Our target is Killer protein, and this is the sequence we work with: MAIVSFKHKGLKLFYTTGSTKAIRPDHVKKLRVILTALTSATTPDMLRAPAFKMHPLKGELTGYYSIWVNGNWRVTFRFIGTDVELVDYQDYH

Our starting binder is a nanobody, numbered sequentially along its chain: QVQLVESGGGLVQAGGSLRLSCAASGFTDPPYEMAWYRQAPGKEREWVAAIWLGLGVTRYADSVKGRFTISRDNAKNTVYLQMNSLKPEDTAVYYCNVKVITDGGRTEEYWGQGTQVTVSA

Predicted structure:
């Protein structure tokens, strides 16, 4: 159970060093909660907190999950075994 | 060159305290997790405690909760394990473990050589 890779470099920097340089200030608190949950999760069921509005993605992103950050912003990721990989942070207009 | 140097092990009576240190150097990418593991004779290596450096989160194995505290020195890449109320079953070689995420996005893991902790009855 670990986050083993990131697609978003700014989120990686936040996760590894705590730097918020590439993170919207109003997202910092929520992203910390999300990343803390992702470091411990071994299954999607462990991420069912109501505030996350987590759901699986479809189509080209089948196998990925989405967690709501704020507004149109999402954290997306997938499991590889009991680990989380390819963590991304995007504005979904 | 990556180096992990553990120190602070030794012999102590049950109920006593020890403080382990792990100094990490030579990393190209900053460590994001530092952890302690231990291995008693004839047993598998087990996780003891971890600290996620960016998140500031700490976690402990149930067997050490309330007795052990992991902490860091922000000015140095050094992590400590304060071990209080030691029991004979805490006798083990204690290993420092460090994880980084490379520029290529992969996790790399490094181990120290270990420091012996012996708790006498």
């Amino acid at each position: 159970m670990a986050i083993v890779s990131f697609k978003h470099k700014g989120l990686k920097l936040f996760y590894t060093t705590g730097s918020t340089k590439a993170i919207r200030p109003d997202h910092v608190k929520k992203l910390r909660v999300i990343l803390t949950a992702l470091t411990s999760a071994t299954t999607p069921d462990m991420l069912r907190a109501p505030a996350f509005k987590m759901h699986p993605l479809k189509g080209e992103l089948t196998g990925y999950y989405s967690i709501w950050v704020n507004g149109n912003w999402r954290v997306t990721f997938r499991f590889i075994g009991t680990d989380v990989e390819l963590v991304d942070y995007q504005d979904y207009h | 060159q990556v180096q992990l140097v553990e120190s602070g092990g030794g012999l102590v009576q049950a109920g006593g305290s020890l403080r382990l240190s792990c100094a990490a150097s030579g990393f190209t990418d900053p460590p994001y997790e530092m952890a302690w593991y231990r291995q008693a004779p004839g047993k598998e290596r087990e996780w003891v405690a971890a600290i996620w450096l960016g998140l500031g989160v700490t976690r402990y194995a149930d067997s050490v909760k309330g007795r052990f505290t992991i902490s860091r020195d922000n000015a140095k890449n050094t992590v400590y394990l304060q071990m209080n109320s030691l029991k004979p079953e805490d006798t083990a070689v204690y290993y420092c473990n460090v994880k980084v995420i490379t520029d290529g996005g992969r996790t790399e893991e490094y181990w120290g050589q270990g420091t012996q902790v012996t708790v006498s009855a």

The site has three parts. There is the target's N-terminal loop, M1 to F6; a helical stretch with K12 and F14 to T17, followed by G18; and a second helical patch with R32, L35, T36, T39 and S40. Every structure and every change in binding here comes from a computer model, and none is measured. As we begin, the model cannot place the nanobody on the target with confidence.

## Step 1: W52R and G105H

With W52R in CDR2 and G105H in CDR3, the binder is predicted to grip the target far more tightly. We now have a defined pose. The binder's R52 hydrogen bonds to the target's Y15 and T39, and to the backbone of M1 and T39, while its H105 rests against the target's S5. Arginine offers several hydrogen-bond donors where tryptophan has one, which may help it tie these parts together. The mutations arrive as a pair, so we can't divide the credit, and both go forward.

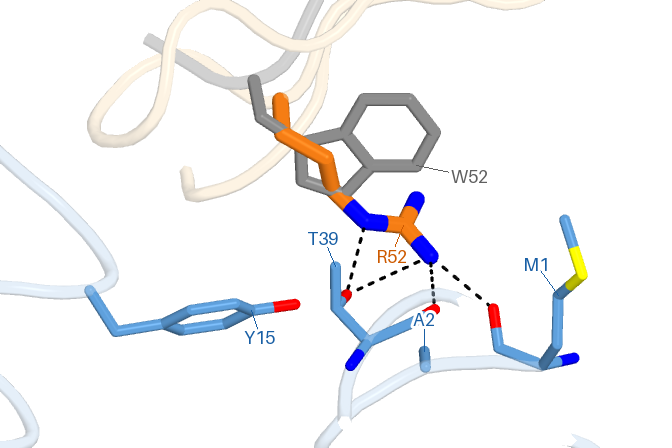
W52R beside the target's M1, A2, Y15 and T39, with the old side chain gray, the new one orange and target residues blue. Dashes in these pictures mark polar contacts in a single prediction; only those that persist from model to model count as bonds in the text.

## Step 2: R52F and V57T

R52F with V57T, both in CDR2, is likely to be very detrimental to binding, relative to the best design so far. The pose becomes uncertain. V57 only grazes the target's T36, whereas R52 makes hydrogen bonds that a phenylalanine side chain cannot. That makes R52F the suspect, though this pair can't prove it.

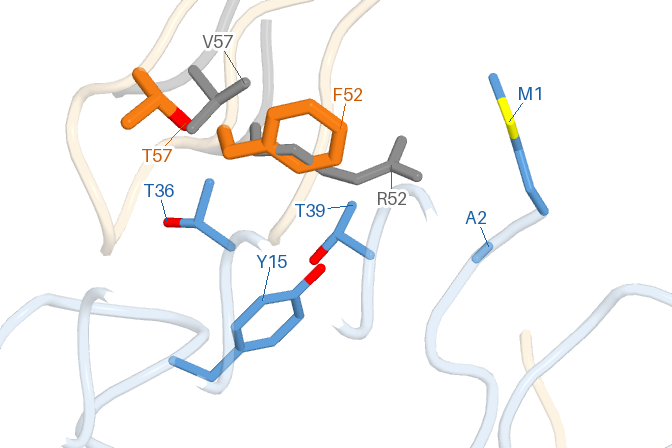
R52F and V57T with the target's M1, A2, Y15, T36 and T39.

## Step 3: Y32Q and R59V

By the model's reckoning, the variant with Y32Q in CDR1 and R59V in CDR2 is a much weaker binder, with no reliable placement. Before the change, the binder's Y32 lies against the target's Y15 and T16, and its R59 against M1. Glutamine gives up a broad ring and valine gives up reach, so either could be responsible.

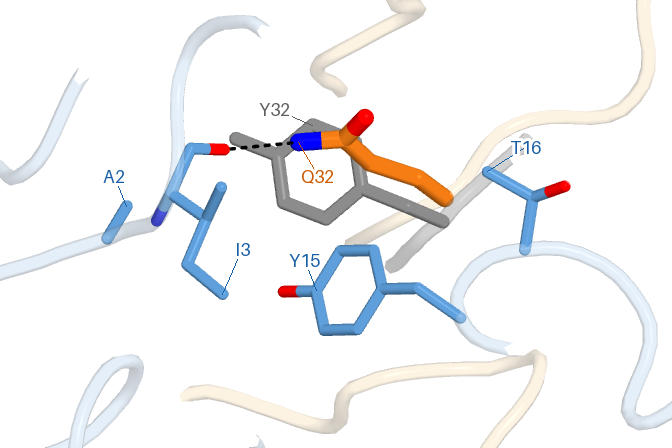
Y32Q with the target's A2, I3, Y15 and T16.

## Step 4: Y32F and R59S

The Y32F and R59S variant shows sharply reduced binding in the prediction. This time we have a pose to inspect. F32 keeps the ring's contacts with the target's Y15 and T16, but the short S59 loses M1. The binder's R52 also loses its hydrogen bonds to the backbone of M1 and T39. That disturbance may explain the drop, though we can't tell which mutation causes it.

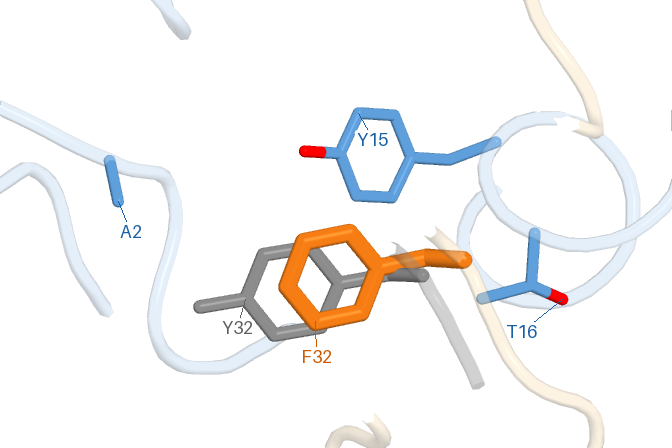
Y32F with the target's A2, Y15 and T16.

## Step 5: L55G and T102S

L55G in CDR2 with T102S in CDR3 is worth a look, because the pair is predicted to impair binding severely. The model can no longer settle on a pose. L55 sits against the target's Y15 and L35, a natural hydrophobic fit, and glycine removes that side chain entirely. T102 just brushes the target's K12, so I suspect the leucine matters more.

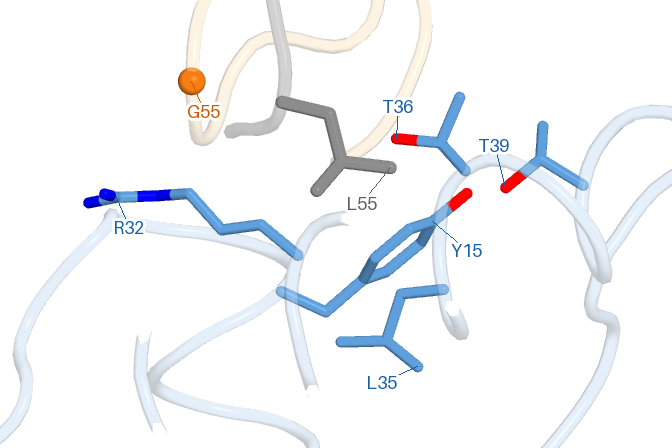
L55G with the target's Y15, R32, L35, T36 and T39.

## Step 6: T107V

For T107V in CDR3, the predicted binding outcome against the best design so far is a wash. Swapping a hydroxyl for a methyl turns a glancing touch on the target's V4 into hydrophobic packing. The chemistry suits, but it brings no clear benefit here, and we keep the threonine.

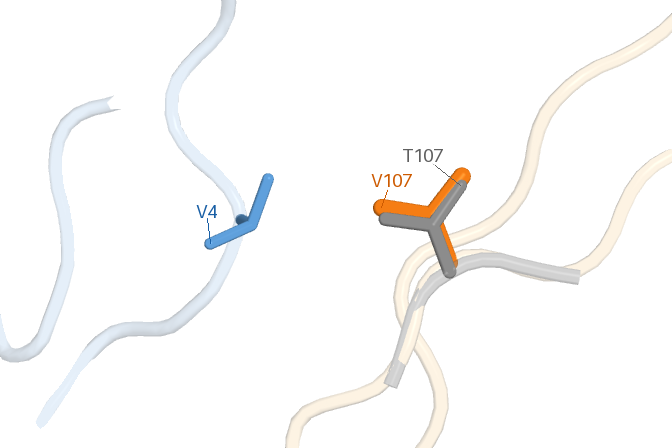
T107V with the target's V4.

## Step 7: D29E

The D29E form of the binder, changed in CDR1, is expected to grip the target more tightly. The aspartate has no lasting contact with the target, while the glutamate forms a salt bridge with its K12. The charge is the same, so the extra methylene probably supplies the reach. We carry E29 forward, alongside R52 and H105.

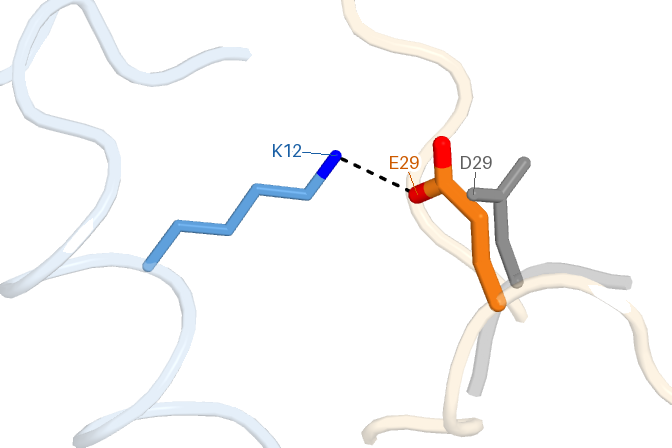
D29E with the target's K12.

## Step 8: L55A

L55A is likely to be highly detrimental to binding, compared with our updated design. The leucine contacts the target's Y15, R32 and L35, and with alanine the model loses confidence in the pose. Because this mutation stands alone, we can pin the result on position 55. A methyl group is presumably too small to span the space between those helices.

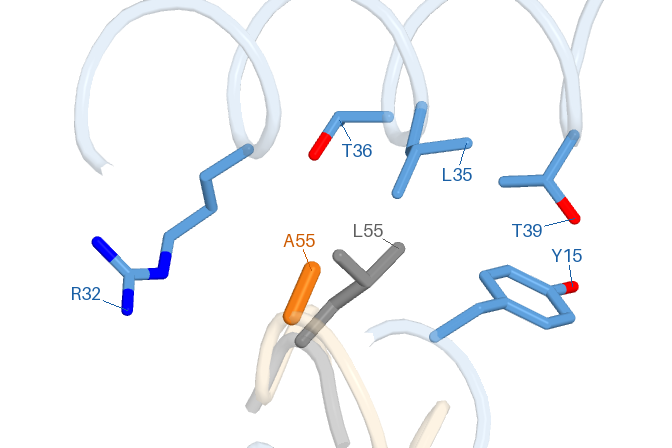
L55A laid onto the earlier design's pose, with the target's Y15, R32, L35, T36 and T39.

## Step 9: P30V and D103K

With P30V in CDR1 and D103K in CDR3, the model reckons we have a far weaker binder, and it finds no convincing pose. P30 leans on the target's T17. D103 is busier: it hydrogen bonds to the backbone of the target's V4 and F6, packs against S5 and K12, and forms a salt bridge with K12. Lysine would put like charges together there, though losing the proline's rigidity could also contribute.

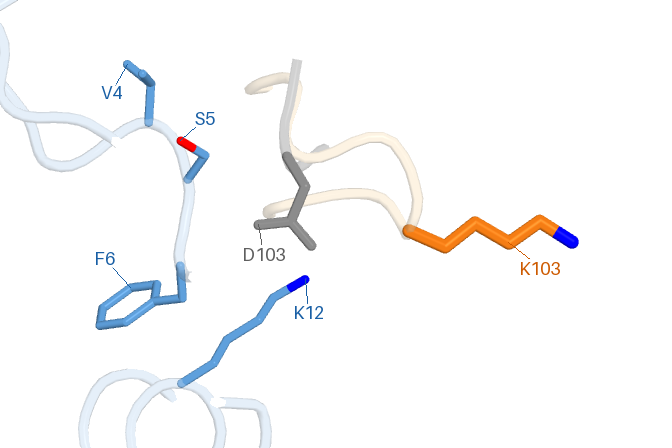
D103K laid onto the earlier design's pose, with the target's V4, S5, F6 and K12.

## Step 10: L55R and D103W

The L55R and D103W variant shows greatly reduced computed binding, and no dependable pose. Arginine brings a positive charge to a hydrophobic spot beside the target's own R32. Tryptophan replaces the small acid that pairs with the target's K12 with a bulky, neutral ring. Either could be enough.

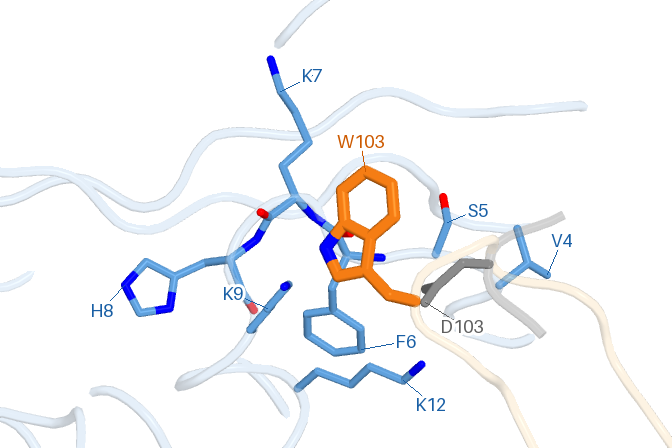
D103W laid onto the earlier design's pose, with the target's V4, S5, F6, K7, H8, K9 and K12.

## Step 11: E29S and I101L

E29S in CDR1 with I101L in CDR3 deserves a look, as the model has the pair impairing binding badly. The placement is again uncertain. Serine cannot make the salt bridge to the target's K12. Yet our earlier design holds a pose without that bridge, so I also wonder about I101, which nestles against the target's F6, K12 and Y15. Leucine is the same size but branches differently, and may fit less well.

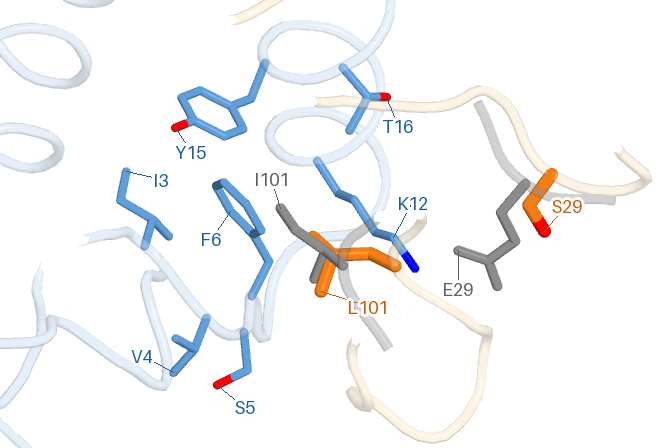
I101L and E29S with the target's I3, V4, S5, F6, K12, Y15 and T16.

## Step 12: V57F and R106L

For V57F in CDR2 with R106L in CDR3, the predicted outcome is a loss, though a less drastic one. Valine packs against the target's T36, while phenylalanine gives that up and only skims S40. Position 106 hardly reaches the target's V4 with either side chain. The contacts hint that the ring is too large for position 57, but the pair leaves that open.

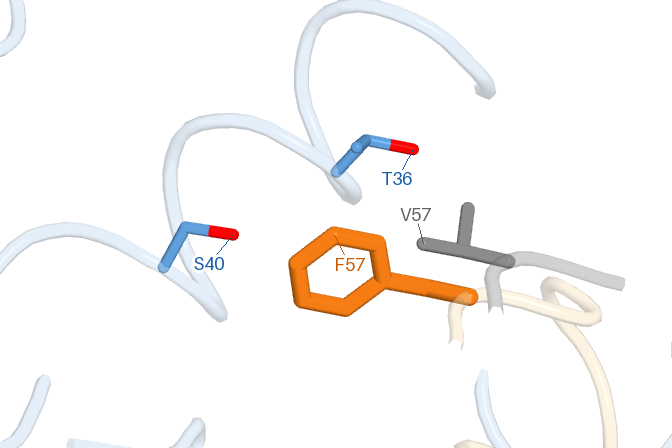
V57F with the target's T36 and S40.

## Step 13: R59F and T107V

With R59F and T107V, the binder is modelled as gripping the target more tightly. In the best design so far, R59 no longer holds a steady contact, whereas F59 settles against the target's M1 and S40. A ring is a good partner for methionine's nonpolar side chain. Position 107 packs against the target's V4 both before and after, and T107V alone is neutral in step 6. So F59 probably drives the gain, and we keep both.

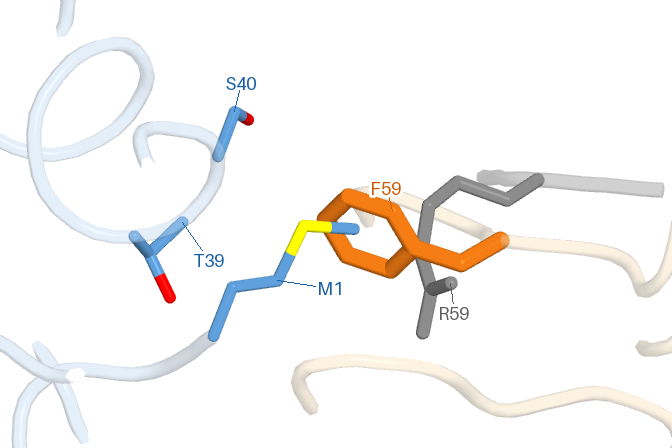
R59F with the target's M1, T39 and S40.

## Step 14: P30Q and F59Q

P30Q with F59Q is likely to be strongly detrimental to binding, relative to that design. Q30 loses the target's T17, and Q59 trades the ring's packing for a hydrogen bond to S40.

The changes spread further. The binder's Y32 gains a hydrogen bond to the backbone of the target's I3, its W47 meets M1, and its L55 backbone bonds to the target's R32. But E29 loses its salt bridge to K12, and R52 loses both A2 and its bond to the M1 backbone. The new contacts apparently don't make up for the old.

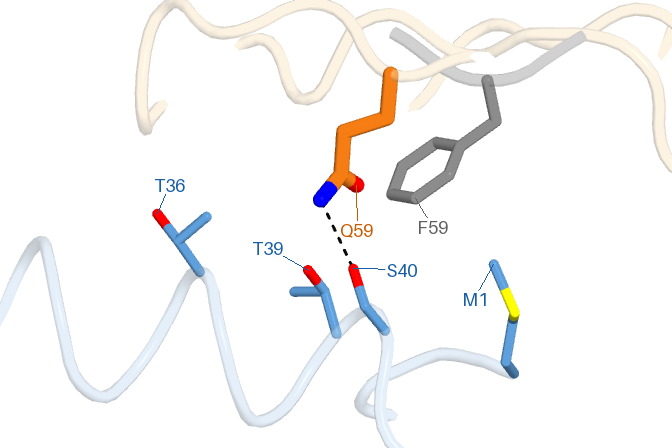
F59Q with the target's M1, T36, T39 and S40.

## Step 15: R52F

By the model's estimate, R52F on its own makes a much weaker binder than the best design so far. The arginine hydrogen bonds to the target's M1, Y15 and T39 and packs against A2, and with phenylalanine no clear pose remains. This isolates our suspect from step 2. Bulk alone seems no substitute for those hydrogen bonds.

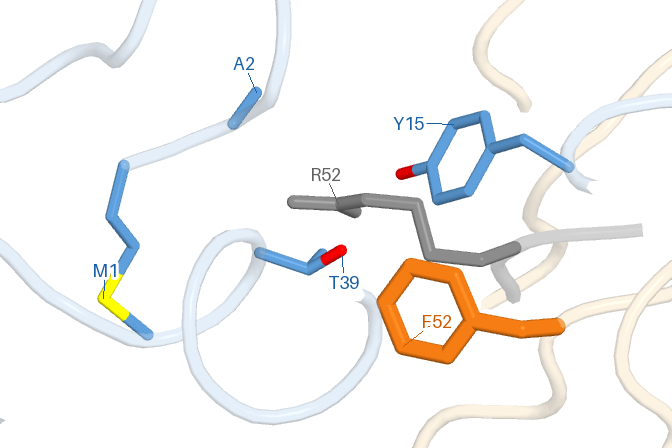
R52F with the target's M1, A2, Y15 and T39.

## Step 16: R52E and F59R

The R52E and F59R variant shows a steep fall in predicted binding, and the model cannot place it securely. Glutamate accepts hydrogen bonds, so it is poorly suited to backbone carbonyls, the arginine's likely partners on the target. F59R removes the ring from the target's M1 and S40. Earlier designs hold a pose with R59, which points toward R52E as the larger problem.

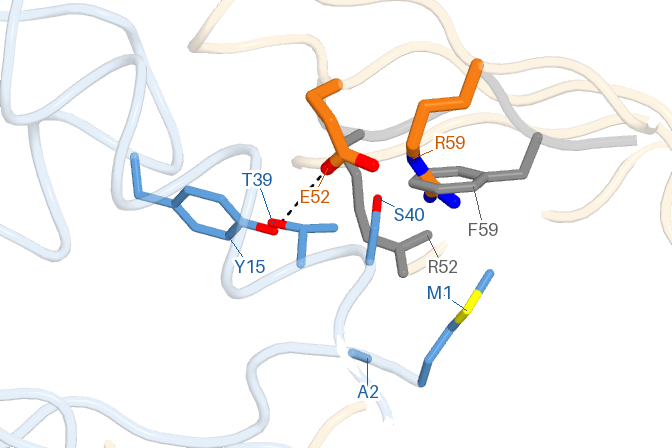
R52E and F59R with the target's M1, A2, Y15, T39 and S40.

## Step 17: Y32R

Y32R in the binder's CDR1 is worth a look, because it is computed to impair binding heavily. The tyrosine lies against the target's Y15 and T16, and arginine leaves us without a trustworthy pose. A flexible, charged side chain seems a poor replacement for a flat ring here.

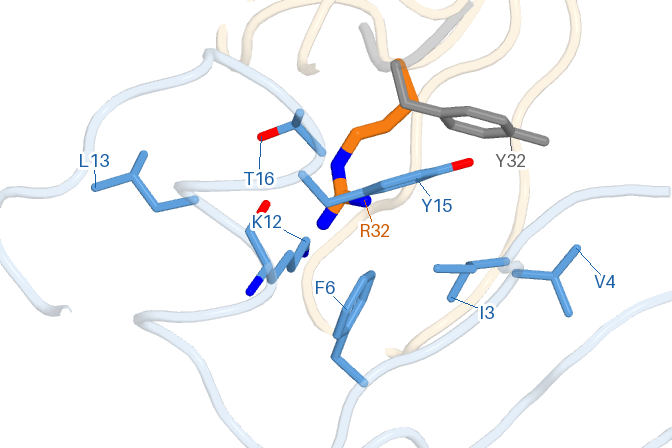
Y32R laid onto the earlier design's pose, with the target's I3, V4, F6, K12, L13, Y15 and T16.

## What this target wants

Our best design overall comes from step 13 and carries D29E, W52R, R59F, G105H and T107V. It has a confidently modelled interface and is predicted to bind far better than the start.

Here is its sequence: QVQLVESGGGLVQAGGSLRLSCAASGFTEPPYEMAWYRQAPGKEREWVAAIRLGLGVTFYADSVKGRFTISRDNAKNTVYLQMNSLKPEDTAVYYCNVKVITDGHRVEEYWGQGTQVTVSA

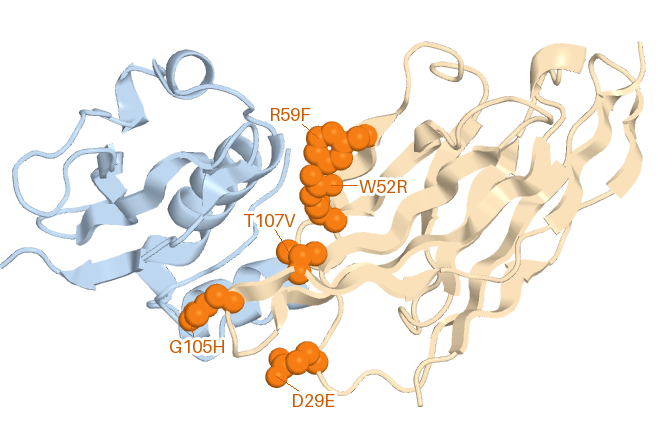
The whole final complex, with the target pale blue, the binder pale orange and side chains that differ from the start as orange spheres.

The predictions favor a binder that surrounds the target's Y15. They want arginine at binder position 52, hydrogen bonding to Y15, T39 and the M1 backbone. They want leucine at 55, against Y15 and L35, and tyrosine at 32, against Y15 and T16. Single mutations support each of those choices. The binder's I101 completes the ring of contacts, touching V4, F6, K12 and Y15, although we never test it alone.

Around that core, the predictions favor glutamate at 29, long enough to reach the target's K12, and probably phenylalanine at 59, over M1 and S40. The binder's P30 rests on T17, its G54 makes a backbone hydrogen bond with T16, and its V57 packs against T36. Along the target's N-terminal loop, the binder's H105 contacts S5 and the F6 backbone, while position 107 takes threonine or valine beside V4.

As for what to avoid, the model disfavors phenylalanine at 52, shrinking 55 to alanine and putting arginine at 32. Paired mutations also argue for caution with an acid at 52, a positive charge at 55 and a large ring at 57. The same goes for replacing P30 or D103, although D103 is not among the final modelled contacts. Finally, watch the neighbors: in steps 4 and 14, mutations elsewhere cost R52 some of its hydrogen bonds, and predicted binding falls sharply both times.